Substitutions in a minibinder designed against a YybH family protein

Target, a YybH family protein: MKNLIMAITTLMLSGVALAENSQEIVKSANQQWNQALNQGELESLIDLYGDSATVSPGDGTLLEGHDEIRKLFSGFIEGGVHNHQIETVKIIDAERQITQVGYWKAEGVNADSQPIEFGGVLVTVLEQNDEGEWQLQSHVWNVTP

Starting binder: SEEQRRASRAFRRAMRRLTRFFEREAADMTPRLRRAIKGFADMRWALGRRAGLVSPDNPEDRAIRRRFDEIYERHQ

Backbone model:
């Protein structure tokens, strides 16, 4: 009875620890990002970024760190950006680093119907910190028709 | 149509809100951050125009856009 119980416990813990892969990590990160932006939860959104993360919003500027990133996304939320979605196209993984290439889209008005849609291509780089958390360290996108 | 007019009003509200945010925060931004927010505002006006929600001939649309641009130029 002890051996069976210990074997079940070990298998469950080992299975949970080994089941997560880069696709699930990216899916979870995208979901958290989309939920935070779409619900206007600014501090939750910023917490997804590493302290020295960089963001380039597609106009050639490069922003760095939580203060600039917070003000950028506060502006997007104030401007009515919502219903943000990501379609992952490619994942490139390495030790403690995952790169995503995908399409994004969002809506740009707080109307009941027929909002303006916009979107483009994004690249994100997630890095795992010493505590095992995956954080955004680089985030760049363009805007396409 | 009624849906188009509703969308136009919502768009103006969003752009007014963005402009008031910028008015509050622009002095405490870096120049590169102000440029990024300006780029975002310009993109939003272009998309709104393409969608038929705003017009350069509409005085309210002009006033909202002009106010943002005045704040931007003030901090250059």

All structures and binding effects described here are predicted by computation, and none has been measured.

1. The first candidate combines R6I in the binder's first helix with R32Y and L47P in its second, and it ranks far lower than the starting design. Originally, binder R6 rests against target D112, and L47 against target I116 and F118. Binder R32 hydrogen-bonds to the backbone of target L62, contacts L63 and forms a salt bridge with E68. The candidate cannot be placed reliably on the target. A proline within a helix and the loss of the R32 charge are both plausible causes, but their effects cannot be separated.

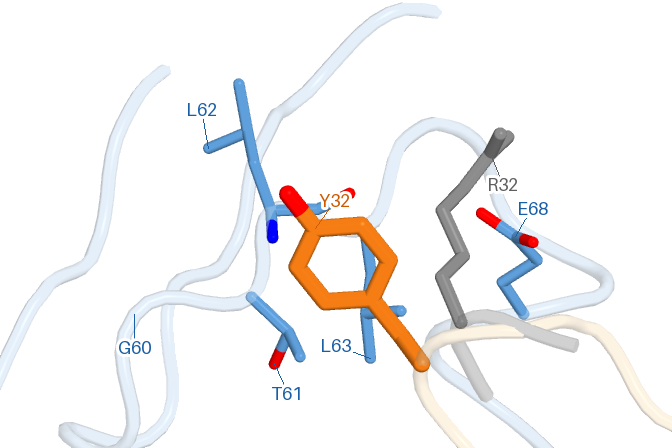
R32Y is overlaid on the earlier design's pose near target L62, L63 and E68, with the old side chain in gray, the new one in orange and target residues in blue. Each close-up shows one of several predicted models, with close polar atoms joined by dashes; the text follows the consensus of the predictions, so the two can differ.

2. With F11Y alone, in the first helix, the binder outperforms the starting design in silico. Tyrosine lies against target V109 and I116 as phenylalanine does, keeping an aromatic ring on these nonpolar side chains. Elsewhere, binder R17 gains a hydrogen bond to the backbone of target E78, and binder T30 and R32 settle against target E68. The new hydroxyl has no evident partner, so the benefit may come from a small shift in how the binder sits. F11Y is carried forward.

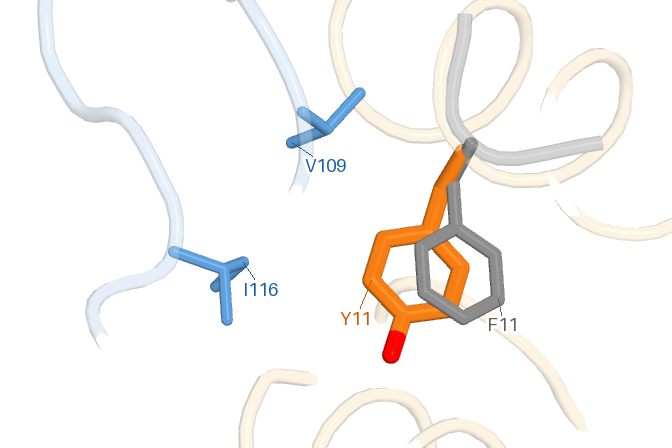
Binder substitution F11Y is shown with target V109 and I116.

3. The calculation strongly disfavors the first-helix pair E3L and R17I. In the best design so far, binder E3 hydrogen-bonds to target S113, and binder R17 to the backbone of target E78. Neither aliphatic replacement can make such a bond through its side chain, which may explain why no dependable binding arrangement emerges. Both substitutions are dropped.

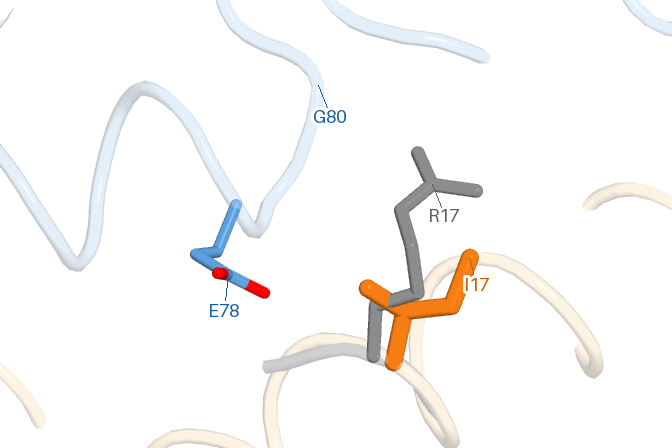
Binder substitution R17I appears beside target E78 and G80.

4. R50V, late in the second helix, ranks far below the best design so far and is discarded. The arginine only grazes target P145, yet with valine the binder's placement becomes uncertain. So slight a contact does not explain the result. Valine's poorer helix propensity or the loss of a positive charge could contribute.

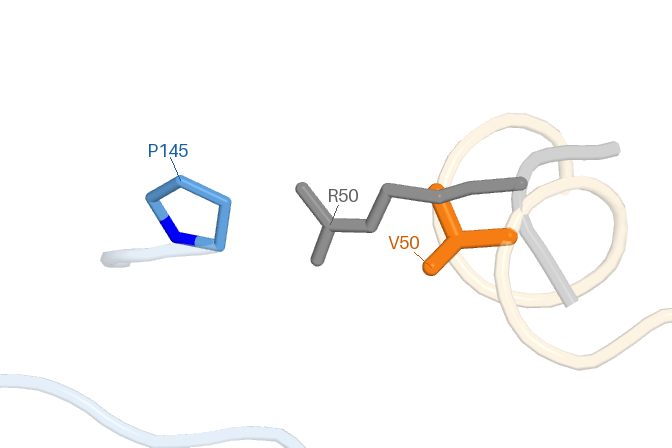
The view shows binder substitution R50V and target P145.

5. Two second-helix substitutions, R35K and R44M, are strongly favored by the calculation. Lysine preserves the contact of binder position 35 with target T61. At position 44, arginine's hydrogen bonds to the backbone of target G79 and G108 give way to methionine resting on G79. Binder A7 and A14 also meet target A111 and V109, respectively, while binder Y11 leaves V109 and E3 gains a hydrogen bond to the backbone of target S113. Methionine may be easier to bury here than a charged group, although neither substitution is tested alone at this step. Both enter the best design so far.

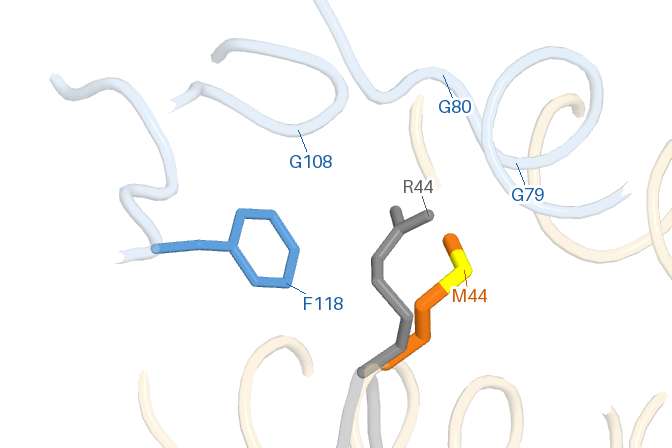
Binder substitution R44M is drawn among target G79, G80, G108 and F118.

6. A candidate with M29W in the loop between the helices and A36Y in the second helix underperforms by a wide margin in silico. Binder M29 only brushes target K71, while A36 sits just within reach of target P57, D59, T61 and L72. With the two large rings, no trustworthy complex is predicted. Crowding is a reasonable inference, particularly where alanine already has close neighbors. Neither change is kept.

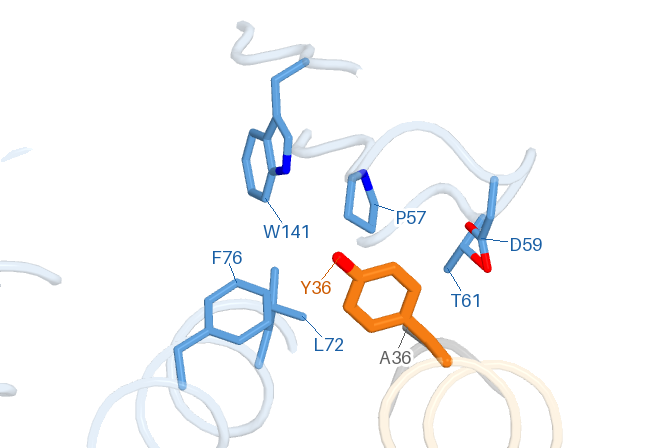
Target P57, D59, T61, L72, F76 and W141 are shown around binder substitution A36Y.

7. Together, L33E and A36S in the second helix rank far lower than the best design so far. Binder L33 lies against target L63, K71 and L72. Glutamate forms a salt bridge with K71, but it gives up both target leucines and brings its negative charge close to target E68. The new serine contacts target L63, while binder E3, A7 and A14 lose the interactions gained in candidate 5. Charge repulsion and the cost of placing polar groups near leucines may outweigh the salt bridge. The pair is set aside.

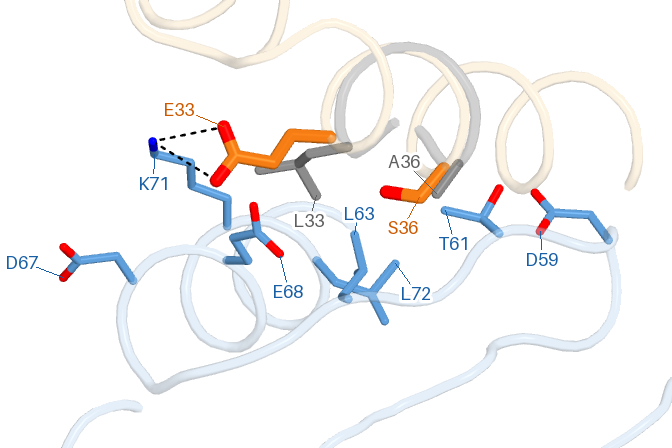
Binder substitutions L33E and A36S are shown with target T61, L63, E68, K71 and L72.

8. K35R restores the starting residue in the second helix and leaves the ranking essentially unchanged. Whereas lysine rests on target T61, arginine only skims target D59 and T61. Either basic residue seems acceptable here, which points to R44M as the main source of the gain in candidate 5. The binder retains K35.

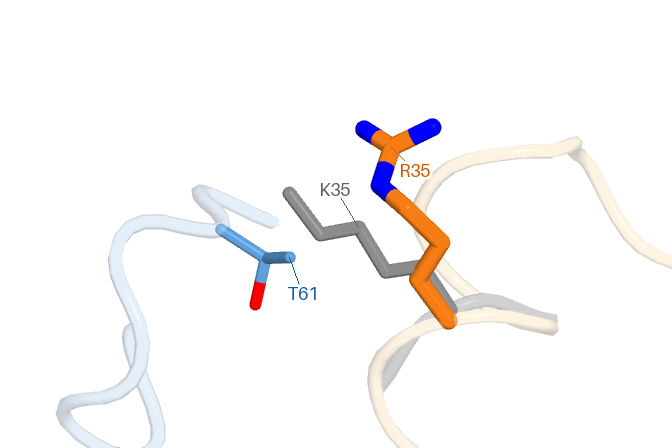
Binder substitution K35R is seen next to target T61.

9. The calculation neither favors nor disfavors D57G, in the binder loop after the second helix. Neither aspartate nor glycine makes a lasting contact with the target, consistent with a position outside the interface. The substitution is not adopted.

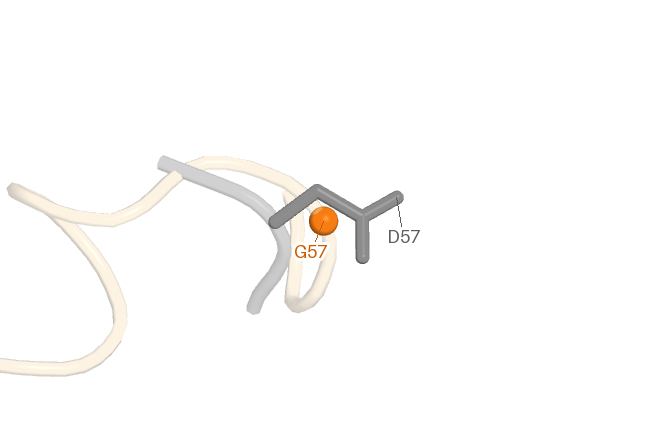
Binder substitution D57G is shown with no target residue close enough to draw.

10. L33A, in the second helix, ranks about level with the best design so far. Leucine's packing against target L63, K71 and L72 shrinks to glancing contact with L63 and K71. Other changes may compensate: binder E25 and R32 gain salt bridges to target K71 and E64, respectively, although binder F21 and D28 lose their contacts with K71. Leucine's bulk thus appears dispensable, suggesting that candidate 7 suffers from the added charge, the serine or both. L33 stays in the design.

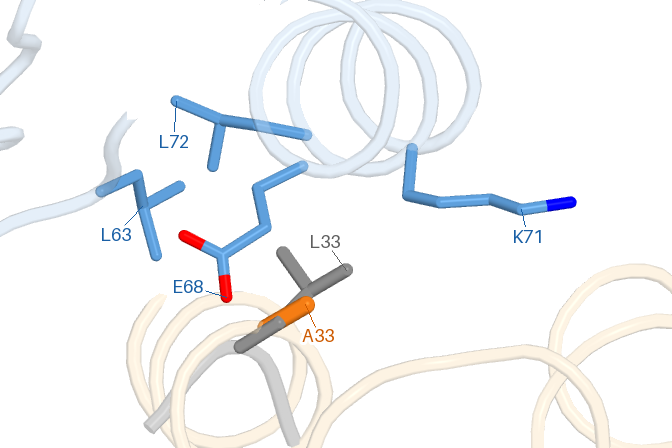
Binder substitution L33A is drawn with target L63, E68, K71 and L72.

11. Combining E3D and F21W in the first helix with L33E in the second gives a candidate that underperforms in silico. The shorter aspartate loses the hydrogen bonds to target S113. Tryptophan keeps phenylalanine's contacts with target S74, G75 and E78, but not with K71. Binder E33 again pairs with target K71 while approaching the like charge of E68, and binder T30 loses its hold on E68. Glutamate at position 33 is a recurring suspect, though it is never isolated. The best design so far is unchanged.

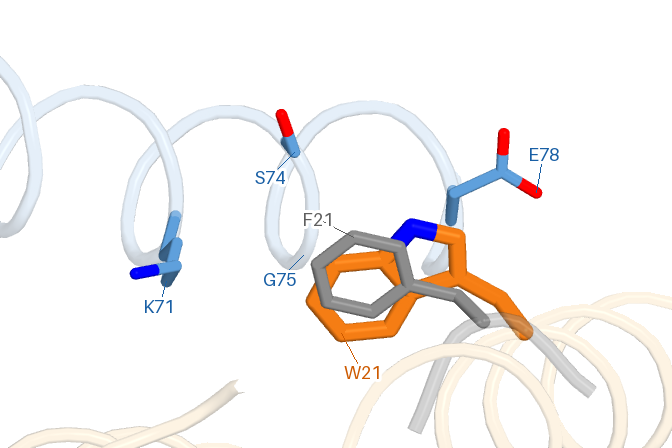
Binder substitution F21W is shown alongside target K71, S74, G75 and E78.

12. R17D and L18A, neighbors in the first helix, are heavily disfavored by the calculation. Before the change, binder R17 hydrogen-bonds to the backbone of target E78, and binder L18 covers target G75. Afterward, the binder has no well-defined position on the target. Aspartate may be repelled by E78, and alanine may be too short to cover the surface that a glycine leaves exposed on the target helix. Neither is retained.

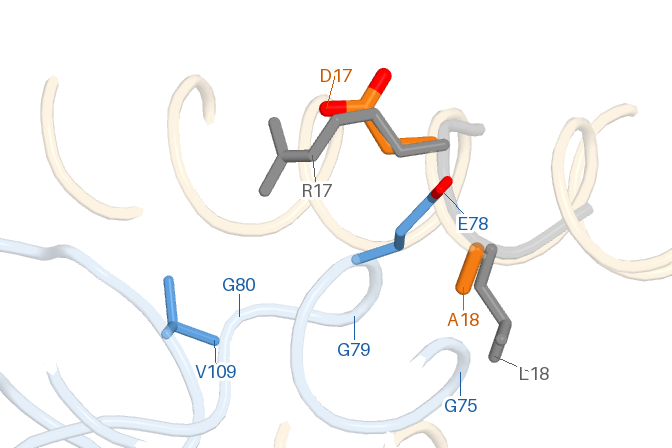
Binder substitutions R17D and L18A appear with target G75, E78, G79, G80 and V109.

13. With Y11F, A14R and F21W, all in the first helix, the candidate ranks higher than the best design so far. Binder F11 contacts target V109 as well as I116. Arginine at position 14 keeps alanine's contact with target V109 and extends to G79 and G80. Tryptophan retains the packing on target K71, S74, G75 and E78 and adds a hydrogen bond to S74, which phenylalanine's ring cannot offer. Binder R17 trades its hydrogen bond to the backbone of target E78 for a salt bridge, and binder L18 gains contact with target G79 as M44 loses it. Broader coverage of this glycine-rich stretch may explain the gain, but no single substitution can be credited. All three are carried forward.

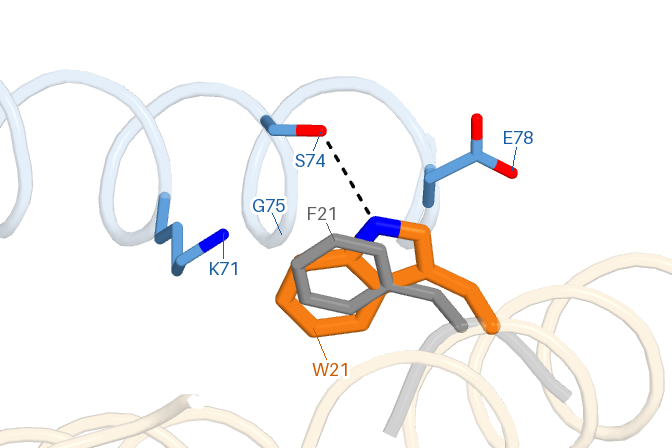
Target K71, S74, G75 and E78 are drawn around binder substitution F21W.

14. The second-helix pair R32V and A36N greatly underperforms in silico. Valine reaches only target T61, giving up arginine's hydrogen bond to the backbone of target L62, its packing on L63 and E68, and its salt bridge with E68. Asparagine, like the alanine it replaces, makes only marginal contact around target P57, D59, T61 and L72. Losing the arginine's interactions is the more evident explanation, although a larger residue at binder position 36 may also be costly. The pair is not kept.

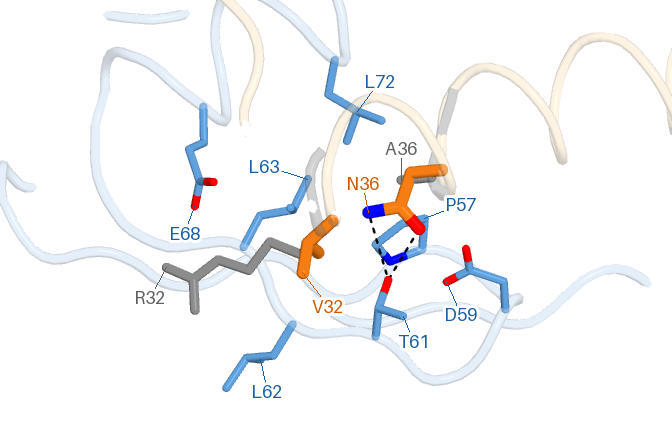
Binder substitutions R32V and A36N are shown with target P57, D59, T61, L62, L63, E68 and L72.

15. R32K with F40I, also in the second helix, ranks far lower than the best design so far. Lysine preserves the hydrogen bond to the backbone of target L62 and the contact with L63, but no longer engages E68. Binder F40 lies against target F76, G79 and V81, whereas isoleucine meets G75 and F76. The hydrogen bond from binder W21 to target S74 also disappears. Conserving charge and hydrophobicity is apparently not enough, and side-chain shape probably matters at one or both sites. The binder keeps R32 and F40.

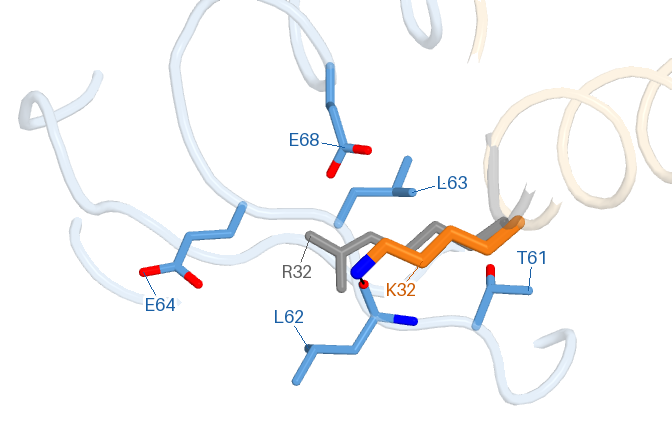
Binder substitution R32K is drawn beside target T61, L62, L63, E64 and E68.

16. F11D in the first helix and L53V in the loop after the second make no appreciable difference to the ranking. Binder F11 rests on target V109 and I116, and binder L53 on I116. Aspartate only grazes V109, and valine lightly touches target V109, N110 and A111. The salt bridges from binder R6 and R17 to target D112 and E78 are lost as well. The contacts do not explain why these losses are tolerated, though this region may contribute little to predicted binding. Neither substitution is adopted.

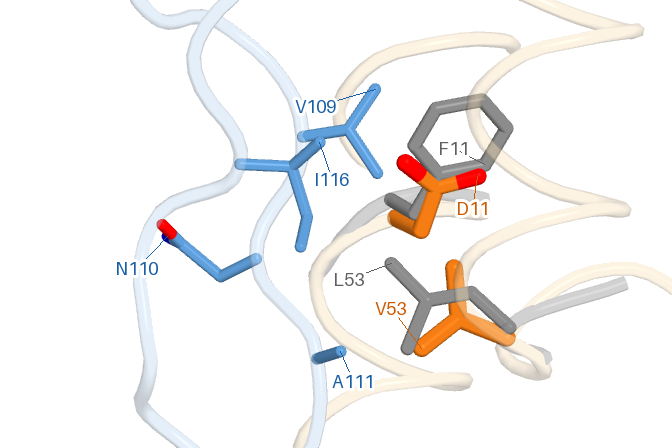
Binder substitutions F11D and L53V appear with target V109, N110, A111 and I116.

Candidate 13 is the best design overall and ranks far higher than the start, with a confidently predicted interface. It carries A14R, F21W, R35K and R44M, while position 11 has returned to phenylalanine.

Final binder: SEEQRRASRAFRRRMRRLTRWFEREAADMTPRLRKAIKGFADMMWALGRRAGLVSPDNPEDRAIRRRFDEIYERHQ

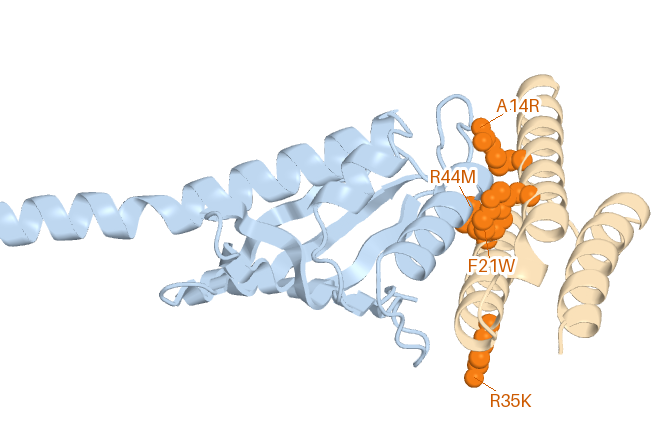
The final complex is shown with the target in pale blue, the binder in pale orange and the side chains that differ from the start as orange spheres.

The predictions favor a binder whose first two helices cover the target helix from E68 to G79 and its neighboring loops. On the binder's first helix, the favored set is R14 reaching target G79, G80 and V109, R17 pairing with target E78, L18 over target G75, and W21 packing and hydrogen-bonding at target S74. On the second, it is R32 linking the backbone of target L62 to E68, an aromatic F40 against target F76 and V81, and methionine rather than arginine at position 44. Nonpolar binder residues complete the modelled interface, with I37 on target L72, and M43 and L47 around target F118. Most of these preferences are inferred from combined substitutions.

Binder positions 11, 35, 53 and 57 tolerate the replacements tried, and position 33 accepts alanine as well as leucine. The predictions favor keeping alanine at binder position 36 and arginine at 17, 32 and 50. They argue against proline within the second helix, and against acidic side chains at binder positions 17 and 33, which lie near target E78 and E68, respectively.